Editing a nanobody against Archease

The surface of Archease covered by this nanobody had three main parts: an acidic strand running into a loop, a helix bearing both acidic and hydrophobic side chains, and another strand leading into a loop with a tyrosine and a histidine. All structures and binding outcomes described here were computed, and none was measured.

Target sequence: MPYEYIEHTADLGFRVYGETLKELFESAIEAVMESMVERKGSSEKKEMEYSDIADTYEDLLVDLLSEIIFQVEVENKVFVDWNVEINDKRIDAQLVYEEFDPRIHNLKLEIKSVTYHNLKIRKEGKYYIAEIVCDI

Starting nanobody sequence: EVQLVESGGGLVQPGRSLTLSCAASGFTIDNNRMGWYRQAPGKQRELVAAIRLDSTRYADSVKGRFTISRDNAKNSIYLQMNSLRPEDTALYYCAALVPRDDRANWYWGQGTQVTVSS

In silico complex, binder last:
């Protein structure tokens, strides 16, 4: 056999929208969580706070999604609700989660990292738009 | 090239204080998210405190007792741990989220042991 197939992984890409930066960031959290975890039930809700400051909104977005991915992959949290506040490149978020429970949660996809590939938050008309690429 | 080196761990009695240090090299810390994480035997690694610029975050279990700080001139972060409890016994890791090759990568130190004897 003169060749063999090798394993490869595709990147995960999604386009997120919002009429405000708050909505854009919340849409990004939803996309990441829907990609990573399927919920089949509900359990005790817990809360955590998140805050950050950066020089760019793109850095804020990457930081937030990288923290979400870390919390899901390493700390076994399943985020189910979020409230993001953004003011002058400062972010404060309240995140609601359940602890992972295989009776009510299924892992769908492992995300290794968020990339800066073509990452630009743009305003087109009344919408903010970003395309986000993650390694899986 | 990115390195994080923790120091300051040790054996202490309950109620006492300890300061951890993390020296970073290969990047400047001022605009990167950094933090302290800990892992007790048989448990998952958990966030203790995080810092970027003026923003700090703490785990609920350490709020009011632990303080994270940054010294940009020394390219270092610190964790002041007061009112230590046996439950704080863990291997403490410094971590940084650093862009490399168009990726946001986590980097970790080797850890420094904190043991609170009861």
């Amino acid at each position: 056999m003169p060749y063999e197939y090798i394993e490869h992984t595709a990147d995960l890409g999604f386009r997120v929208y919002g009429e405000t930066l708050k909505e854009l960031f919340e849409s990004a959290i939803e996309a990441v969580m829907e990609s990573m975890v399927e919920r089949k039930g509900s359990s005790e809700k817990k809360e955590m706070e998140y805050s950050d400051i950066a020089d760019t909104y793109e850095d804020l977005l990457v930081d937030l999604l990288s923290e979400i991915i870390f919390q899901v992959e390493v700390e076994n949290k399943v985020f189910v609700d979020w409230n993001v506040e953004i003011n002058d490149k400062r972010i404060d978020a309240q995140l609601v989660y359940e602890e992972f429970d295989p009776r009510i949660h299924n892992l769908k996809l492992e995300i290794k990292s968020v990339t800066y590939h073509n990452l630009k938050i743009r305003k087109e008309g009344k919408y903010y738009i970003a395309e986000i690429v993650c390694d899986i | 090239e990115v390195q994080l080196v923790e120091s300051g761990g040790g054996l202490v009695q309950p109620g006492r204080s300890l300061t951890l240090s993390c020296a970073a090299s290969g990047f400047t810390i001022d605009n990167n998210r950094m933090g302290w994480y800990r892992q007790a035997p048989g448990k998952q690694r958990e966030l203790v405190a995080a810092i970027r610029l003026d923003s700090t975050r703490y785990a609920d279990s350490v709020k009011g007792r632990f303080t994270i700080s940054r010294d940009n001139a020394k390219n270092s972060i610190y964790l002041q741990m007061n009112s230590l409890r046996p439950e704080d016994t863990a291997l403490y890791y410094c971590a940084a989220l650093v862009p490399r090759d168009d990726r946001a990568n986590w980097y970790w130190g080797q850890g420094t042991q904190v043991t609170v004897s009861s």

Residues are numbered sequentially along each chain, not by an antibody scheme. Each candidate was made from, and compared with, the parent sequence, meaning the best design up to that point. CDR1, CDR2 and CDR3 are the nanobody's three variable loops.

The first candidate carried Leu53→Phe + Asp54→Glu in CDR2 and was predicted to bind more weakly than the parent sequence. Binder Leu53 had rested against target Ile53, which binder Asp54 only grazed. The candidate could not be placed reliably on the target, so its contacts were unknown. Both side chains grew, making crowding a possible cause.

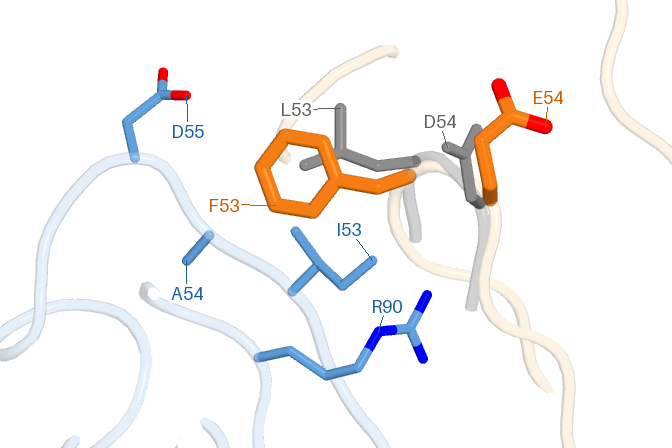
Leu53→Phe + Asp54→Glu laid onto the parent pose near target Ile53 and Asp55, with old side chains in gray, new ones in orange and target residues in blue. Only one of the repeated predictions is pictured each time, with dashes for its possible hydrogen bonds; the description keeps to bonds found in a majority of the models.

In silico, the affinity of Ser55→Thr + Asp102→Leu declined. Ser55 in CDR2 had hydrogen-bonded to target Ser51, while Asp102 in CDR3 had lain against target Tyr116 and His117 and bonded to their backbones. No dependable complex emerged. Leucine's side chain cannot form hydrogen bonds, but threonine's added methyl group might equally have been responsible.

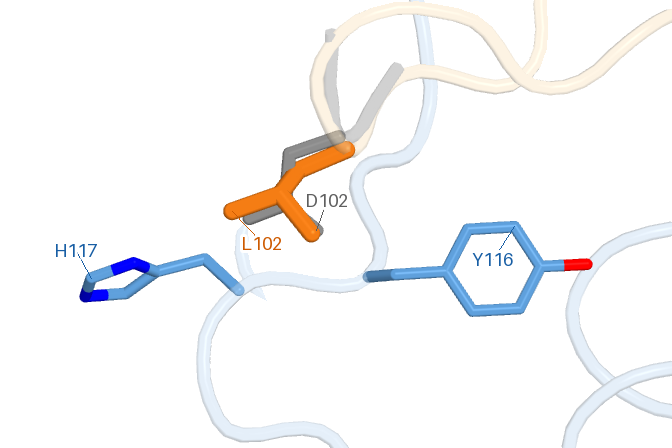
Asp102→Leu beside target Tyr116 and His117.

The predicted outcome of Arg52→Glu + Ser55→Met was a loss of binding. Arg52 in CDR2 had formed salt bridges with target Asp52, Asp59 and Asp63. The new binding arrangement was uncertain, but a glutamate would probably be repelled by that acidic cluster. The methionine's share could not be separated.

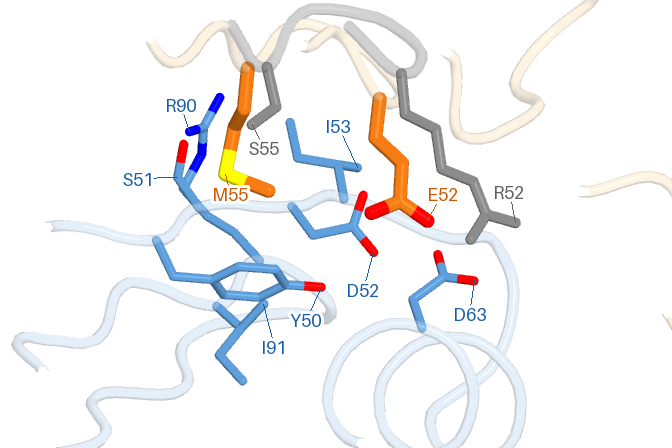
Arg52→Glu + Ser55→Met laid onto the parent pose near target Ser51, Asp52, Ile53 and Asp63.

For Arg52→Leu + Asp102→Ser, the computed verdict was that binding was destabilized. Leucine could not replace the arginine's salt bridges, and serine offered less reach toward the target loop at Tyr116 and His117. Either could have mattered, and no trustworthy structure was available to distinguish them.

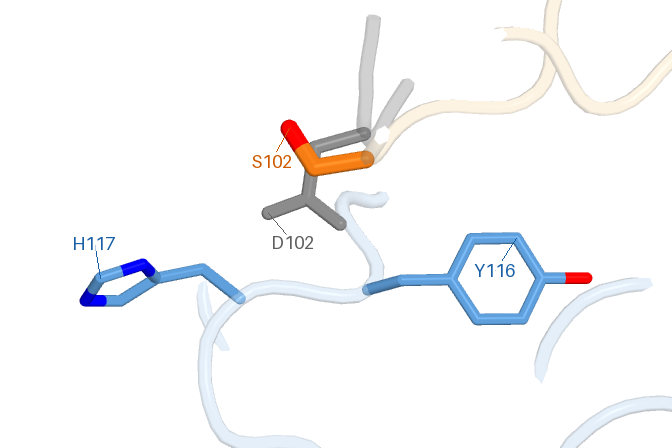
Asp102→Ser laid onto the parent pose beside target Tyr116 and His117.

Next came Leu97→Phe, which lowered the predicted affinity. Leu97 in CDR3 had fitted against Asp63 and Ser66 on the target helix. The phenylalanine's position was unresolved, but this single edit suggested that the site accommodated a rigid aromatic ring poorly.

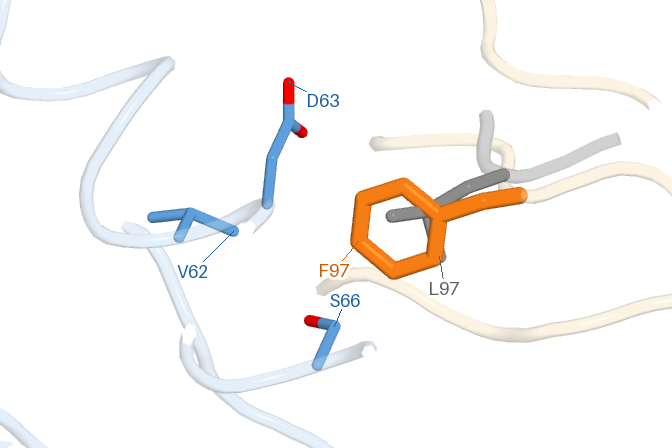
Leu97→Phe near target Val62, Asp63 and Ser66.

Arg33→Ser + Asp54→Ala gave a candidate expected to bind more weakly than the parent sequence. Arg33 in CDR1 had leaned on target Tyr50, hydrogen-bonded to the backbone of target Ser51 and paired with target Asp52 and Glu67. Serine lacks the length and charge for that role. This was a plausible cause, although the alanine came with it and the modelled complex was unreliable.

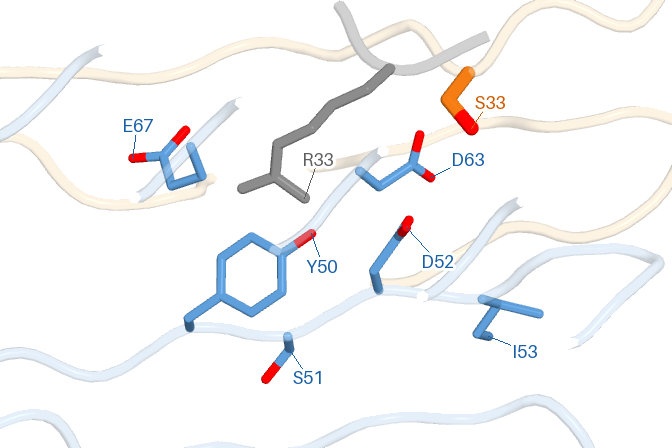
Arg33→Ser near target Tyr50, Ser51, Asp52 and Glu67.

With Asp102→Phe, the modelled affinity declined. No convincing placement was found, but the edit stood alone, suggesting that the target loop at Tyr116 and His117 suited a small polar aspartate better than a bulky ring. The starting design remained the parent sequence.

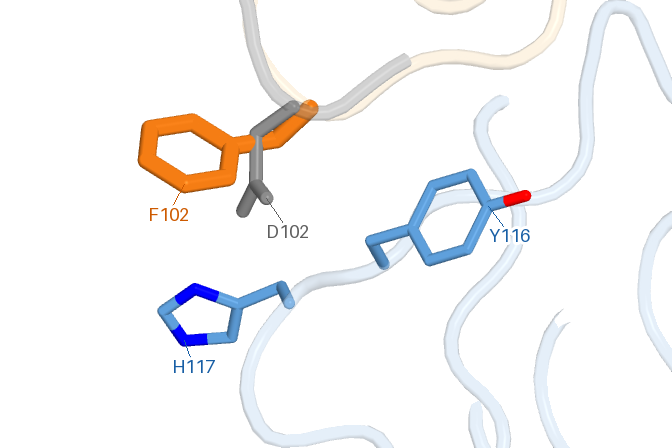
Asp102→Phe beside target Tyr116 and His117.

The outcome of Leu53→Arg + Pro99→Thr was a predicted gain in binding. Binder position 53 exchanged its hydrophobic contact with target Ile53 for a salt bridge to target Asp55. In CDR3, Thr99 lay against target Tyr116 as the proline had. The new charge pair was an appealing explanation, though neither edit was tried alone. Both were carried forward.

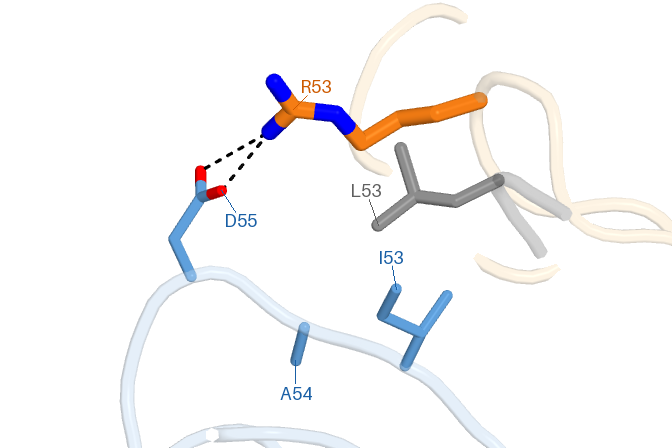
Leu53→Arg near target Ile53, Ala54 and Asp55.

Arg33→Ser + Asp102→His was computed to be strongly destabilizing for binding. In the new parent sequence, binder Arg33 had held target Asp52 and the backbone of target Ser51, while binder Asp102 paired backbone to backbone with target Tyr116. Disturbing both regions together may explain why the candidate found no well-defined position.

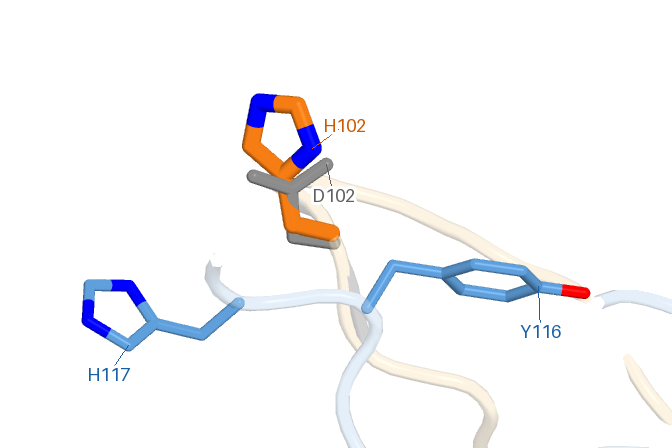
Asp102→His beside target Tyr116 and His117.

Asp101→Asn neither raised nor lowered the predicted affinity appreciably. This CDR3 position made no lasting contact with the target as either residue, so its charge appeared to matter little. The parent sequence stayed as it was.

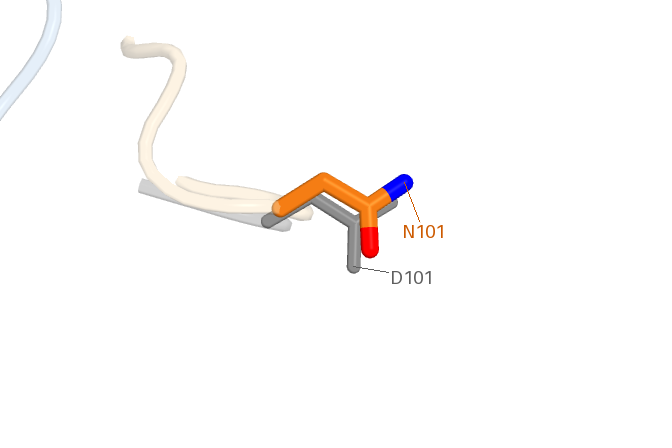
Asp101→Asn, with no target residue close enough to be drawn.

The candidate with Arg52→Leu + Ala104→Val was predicted to bind far more weakly. Binder Arg52 had engaged the target's aspartate cluster, and Ala104 in CDR3 had shared a backbone hydrogen bond with target Val114. Leucine removed the positive charge, and a branched valine might have hindered the close approach of the backbones. Without a credible complex, both remained inferences.

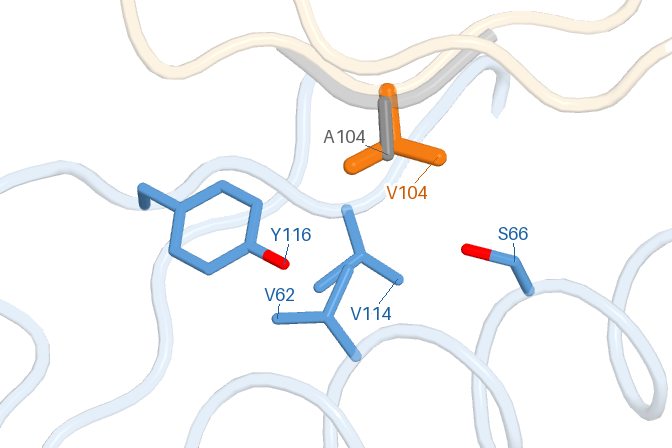
Ala104→Val near target Val62, Ser66, Val114 and Tyr116.

In silico, the affinity of Arg103→Asn was on par with that of the parent sequence. Arg103 in CDR3 had lain against target Thr115 and formed a salt bridge with target Asp135. Asparagine instead hydrogen-bonded to target Ser113. Perhaps the new bond compensated, or the salt bridge had contributed little. The edit was not kept.

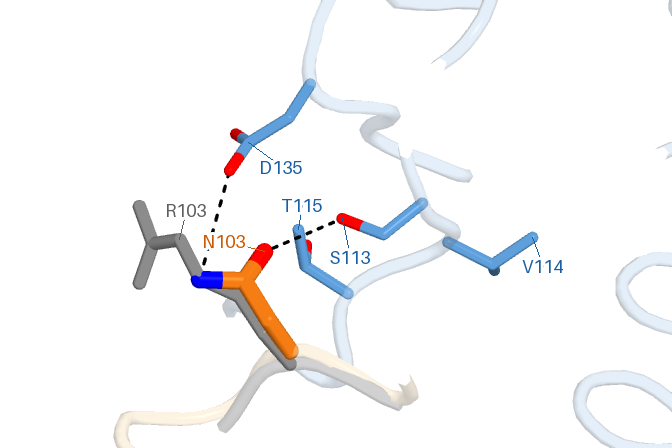
Arg103→Asn near target Ser113, Thr115 and Asp135.

Arg57→Asn + Asp101→Asn resulted in a gain in predicted binding. Arg57 in CDR2 had rested on target Glu49, whereas the shorter asparagine only brushed target Ser51. Binder Asn101 still had no steady partner, and framework Tyr37 gained a hydrogen bond to target Glu67. Because Asp101→Asn alone had been neutral, the gain probably depended on Arg57→Asn, although its local contacts did not explain why. Both edits entered the parent sequence.

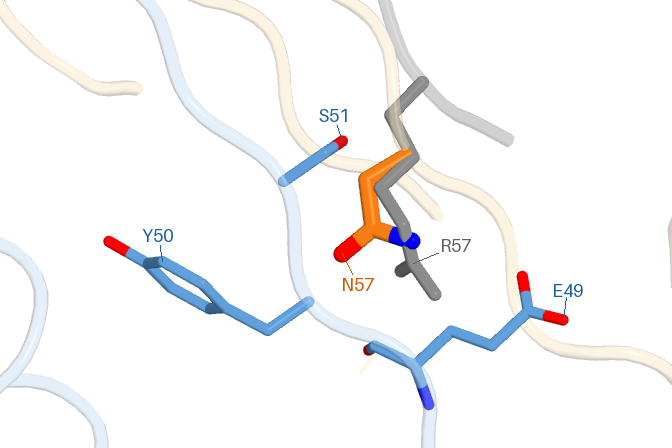
Arg57→Asn beside target Glu49, Tyr50 and Ser51.

For Leu97→Asp, the computed verdict was a large destabilization of binding. The leucine had sat against target Asp63 and Ser66, and the candidate could not be positioned with any certainty. Burying a carboxylate beside target Asp63 would probably be costly. Together with the phenylalanine result, this suggested a need for a nonpolar side chain of moderate size.

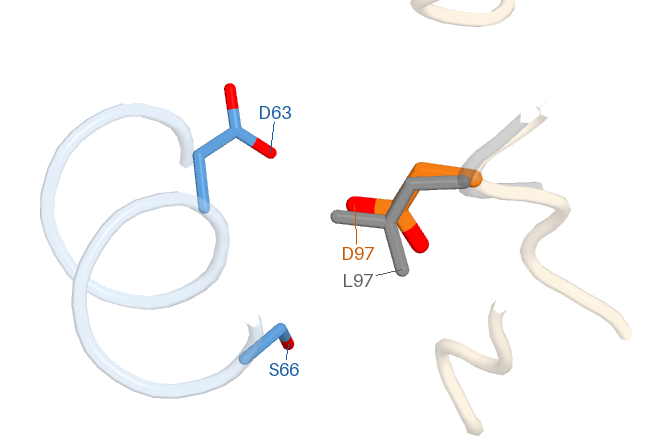
Leu97→Asp beside target Asp63 and Ser66.

Next came Asn32→Tyr, which greatly raised the predicted affinity. Neither residue at this CDR1 position touched the target consistently. Elsewhere, binder Arg52 and Arg53 settled against target Ile53, and the backbone of binder Leu47 gained a hydrogen bond to target Glu75. Binder Arg52 lost its salt bridge to target Asp59, and binder Trp106 its hydrogen bond to the backbone of target Ser66. The tyrosine may have acted indirectly by shaping the loops, but the contacts did not establish this. The edit was carried forward.

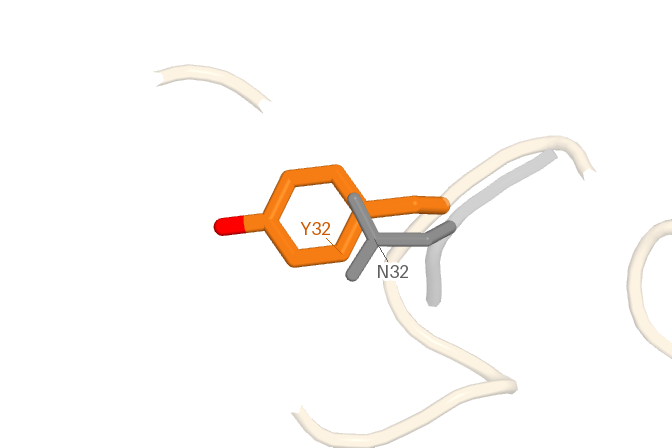
Asn32→Tyr, with no target residue near enough to be shown.

Arg53→His + Thr56→Leu, both in CDR2, gave a candidate predicted to bind more weakly than the parent sequence. Histidine stayed against target Ile53 but lost the salt bridge to target Asp55, as might be expected of a shorter, mostly neutral side chain. Binder Trp106 also lost contact with target Phe70. Binder Ser55 and the backbone of binder Leu56 gained hydrogen bonds to target Ser51, and binder Arg52 regained target Asp59, but these apparently did not compensate. The two edits could not be judged separately, and neither was kept.

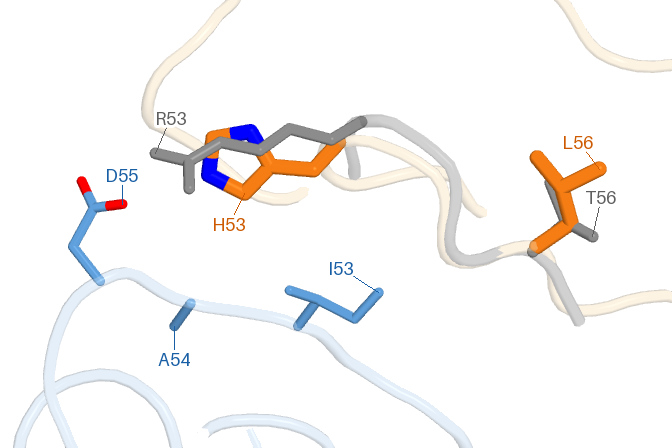
Arg53→His + Thr56→Leu near target Ile53, Ala54 and Asp55.

With Ser55→Phe + Asn57→Gln, the modelled affinity declined. Phenylalanine spread across target Ser51, Asp52 and Ile53 but gave up serine's hydrogen bond to the backbone of target Asp52. Glutamine reached further, hydrogen-bonding to the backbones of target Glu49 and Ser51. Meanwhile, binder Arg53 left target Ile53, framework Lys63 lost its salt bridge to target Glu49, and target Glu75 switched from binder Leu47 to binder Gln44 and Arg45. The added local contact may have come at the price of a poorer fit elsewhere.

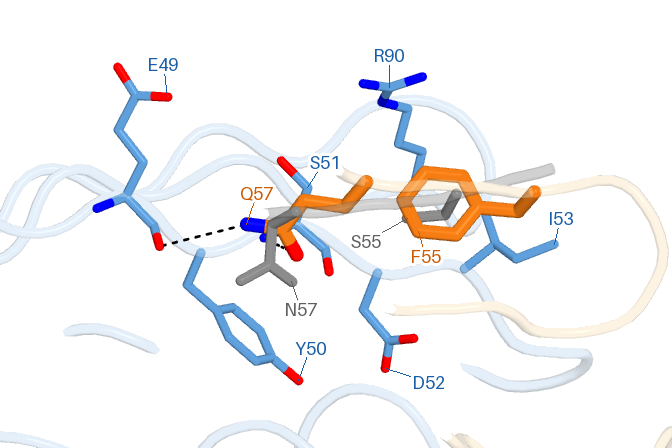
Ser55→Phe + Asn57→Gln along target Glu49 through Ile53.

The best design overall therefore carried Asn32→Tyr + Leu53→Arg + Arg57→Asn + Pro99→Thr + Asp101→Asn. It was predicted to bind far better than the starting nanobody, and its interface was modelled with confidence.

Final nanobody sequence: EVQLVESGGGLVQPGRSLTLSCAASGFTIDNYRMGWYRQAPGKQRELVAAIRRDSTNYADSVKGRFTISRDNAKNSIYLQMNSLRPEDTALYYCAALVTRNDRANWYWGQGTQVTVSS

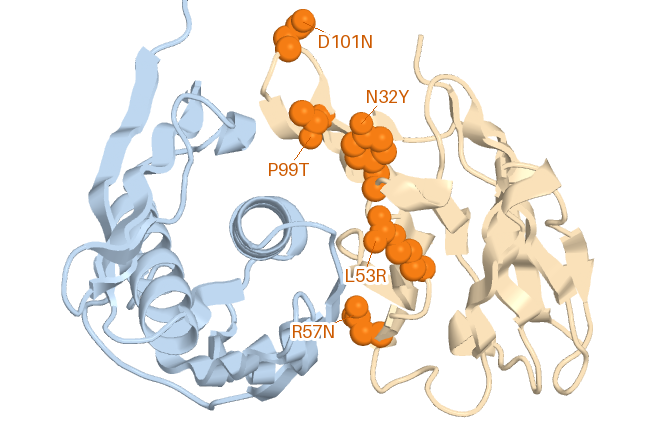
The whole final complex, with the target in pale blue, the binder in pale orange and the side chains that differ from the start as orange spheres.

The predictions favored positive charge facing the target's acidic patch: binder Arg33 at target Asp52, binder Arg52 at target Asp63 and binder Arg53 at target Asp55. On the helix they favored leucine at binder position 97, while binder Tyr37, Trp106 and Trp108, which were never edited, gathered around target Phe70. Binder Asp102 and Ala104 held the backbones of target Tyr116 and Val114, with binder Thr99 alongside. The preferred design also had small polar side chains at binder positions 55 and 57 and a tyrosine at 32, whereas positions 101 and 103 tolerated asparagine.

The predictions disfavored an aromatic or acidic residue at binder position 97 and phenylalanine at 102. Candidates that removed the arginines at 33, 52 or 53, or enlarged binder Ser55 or Ala104, also had weaker predicted binding, although that evidence came only from paired edits.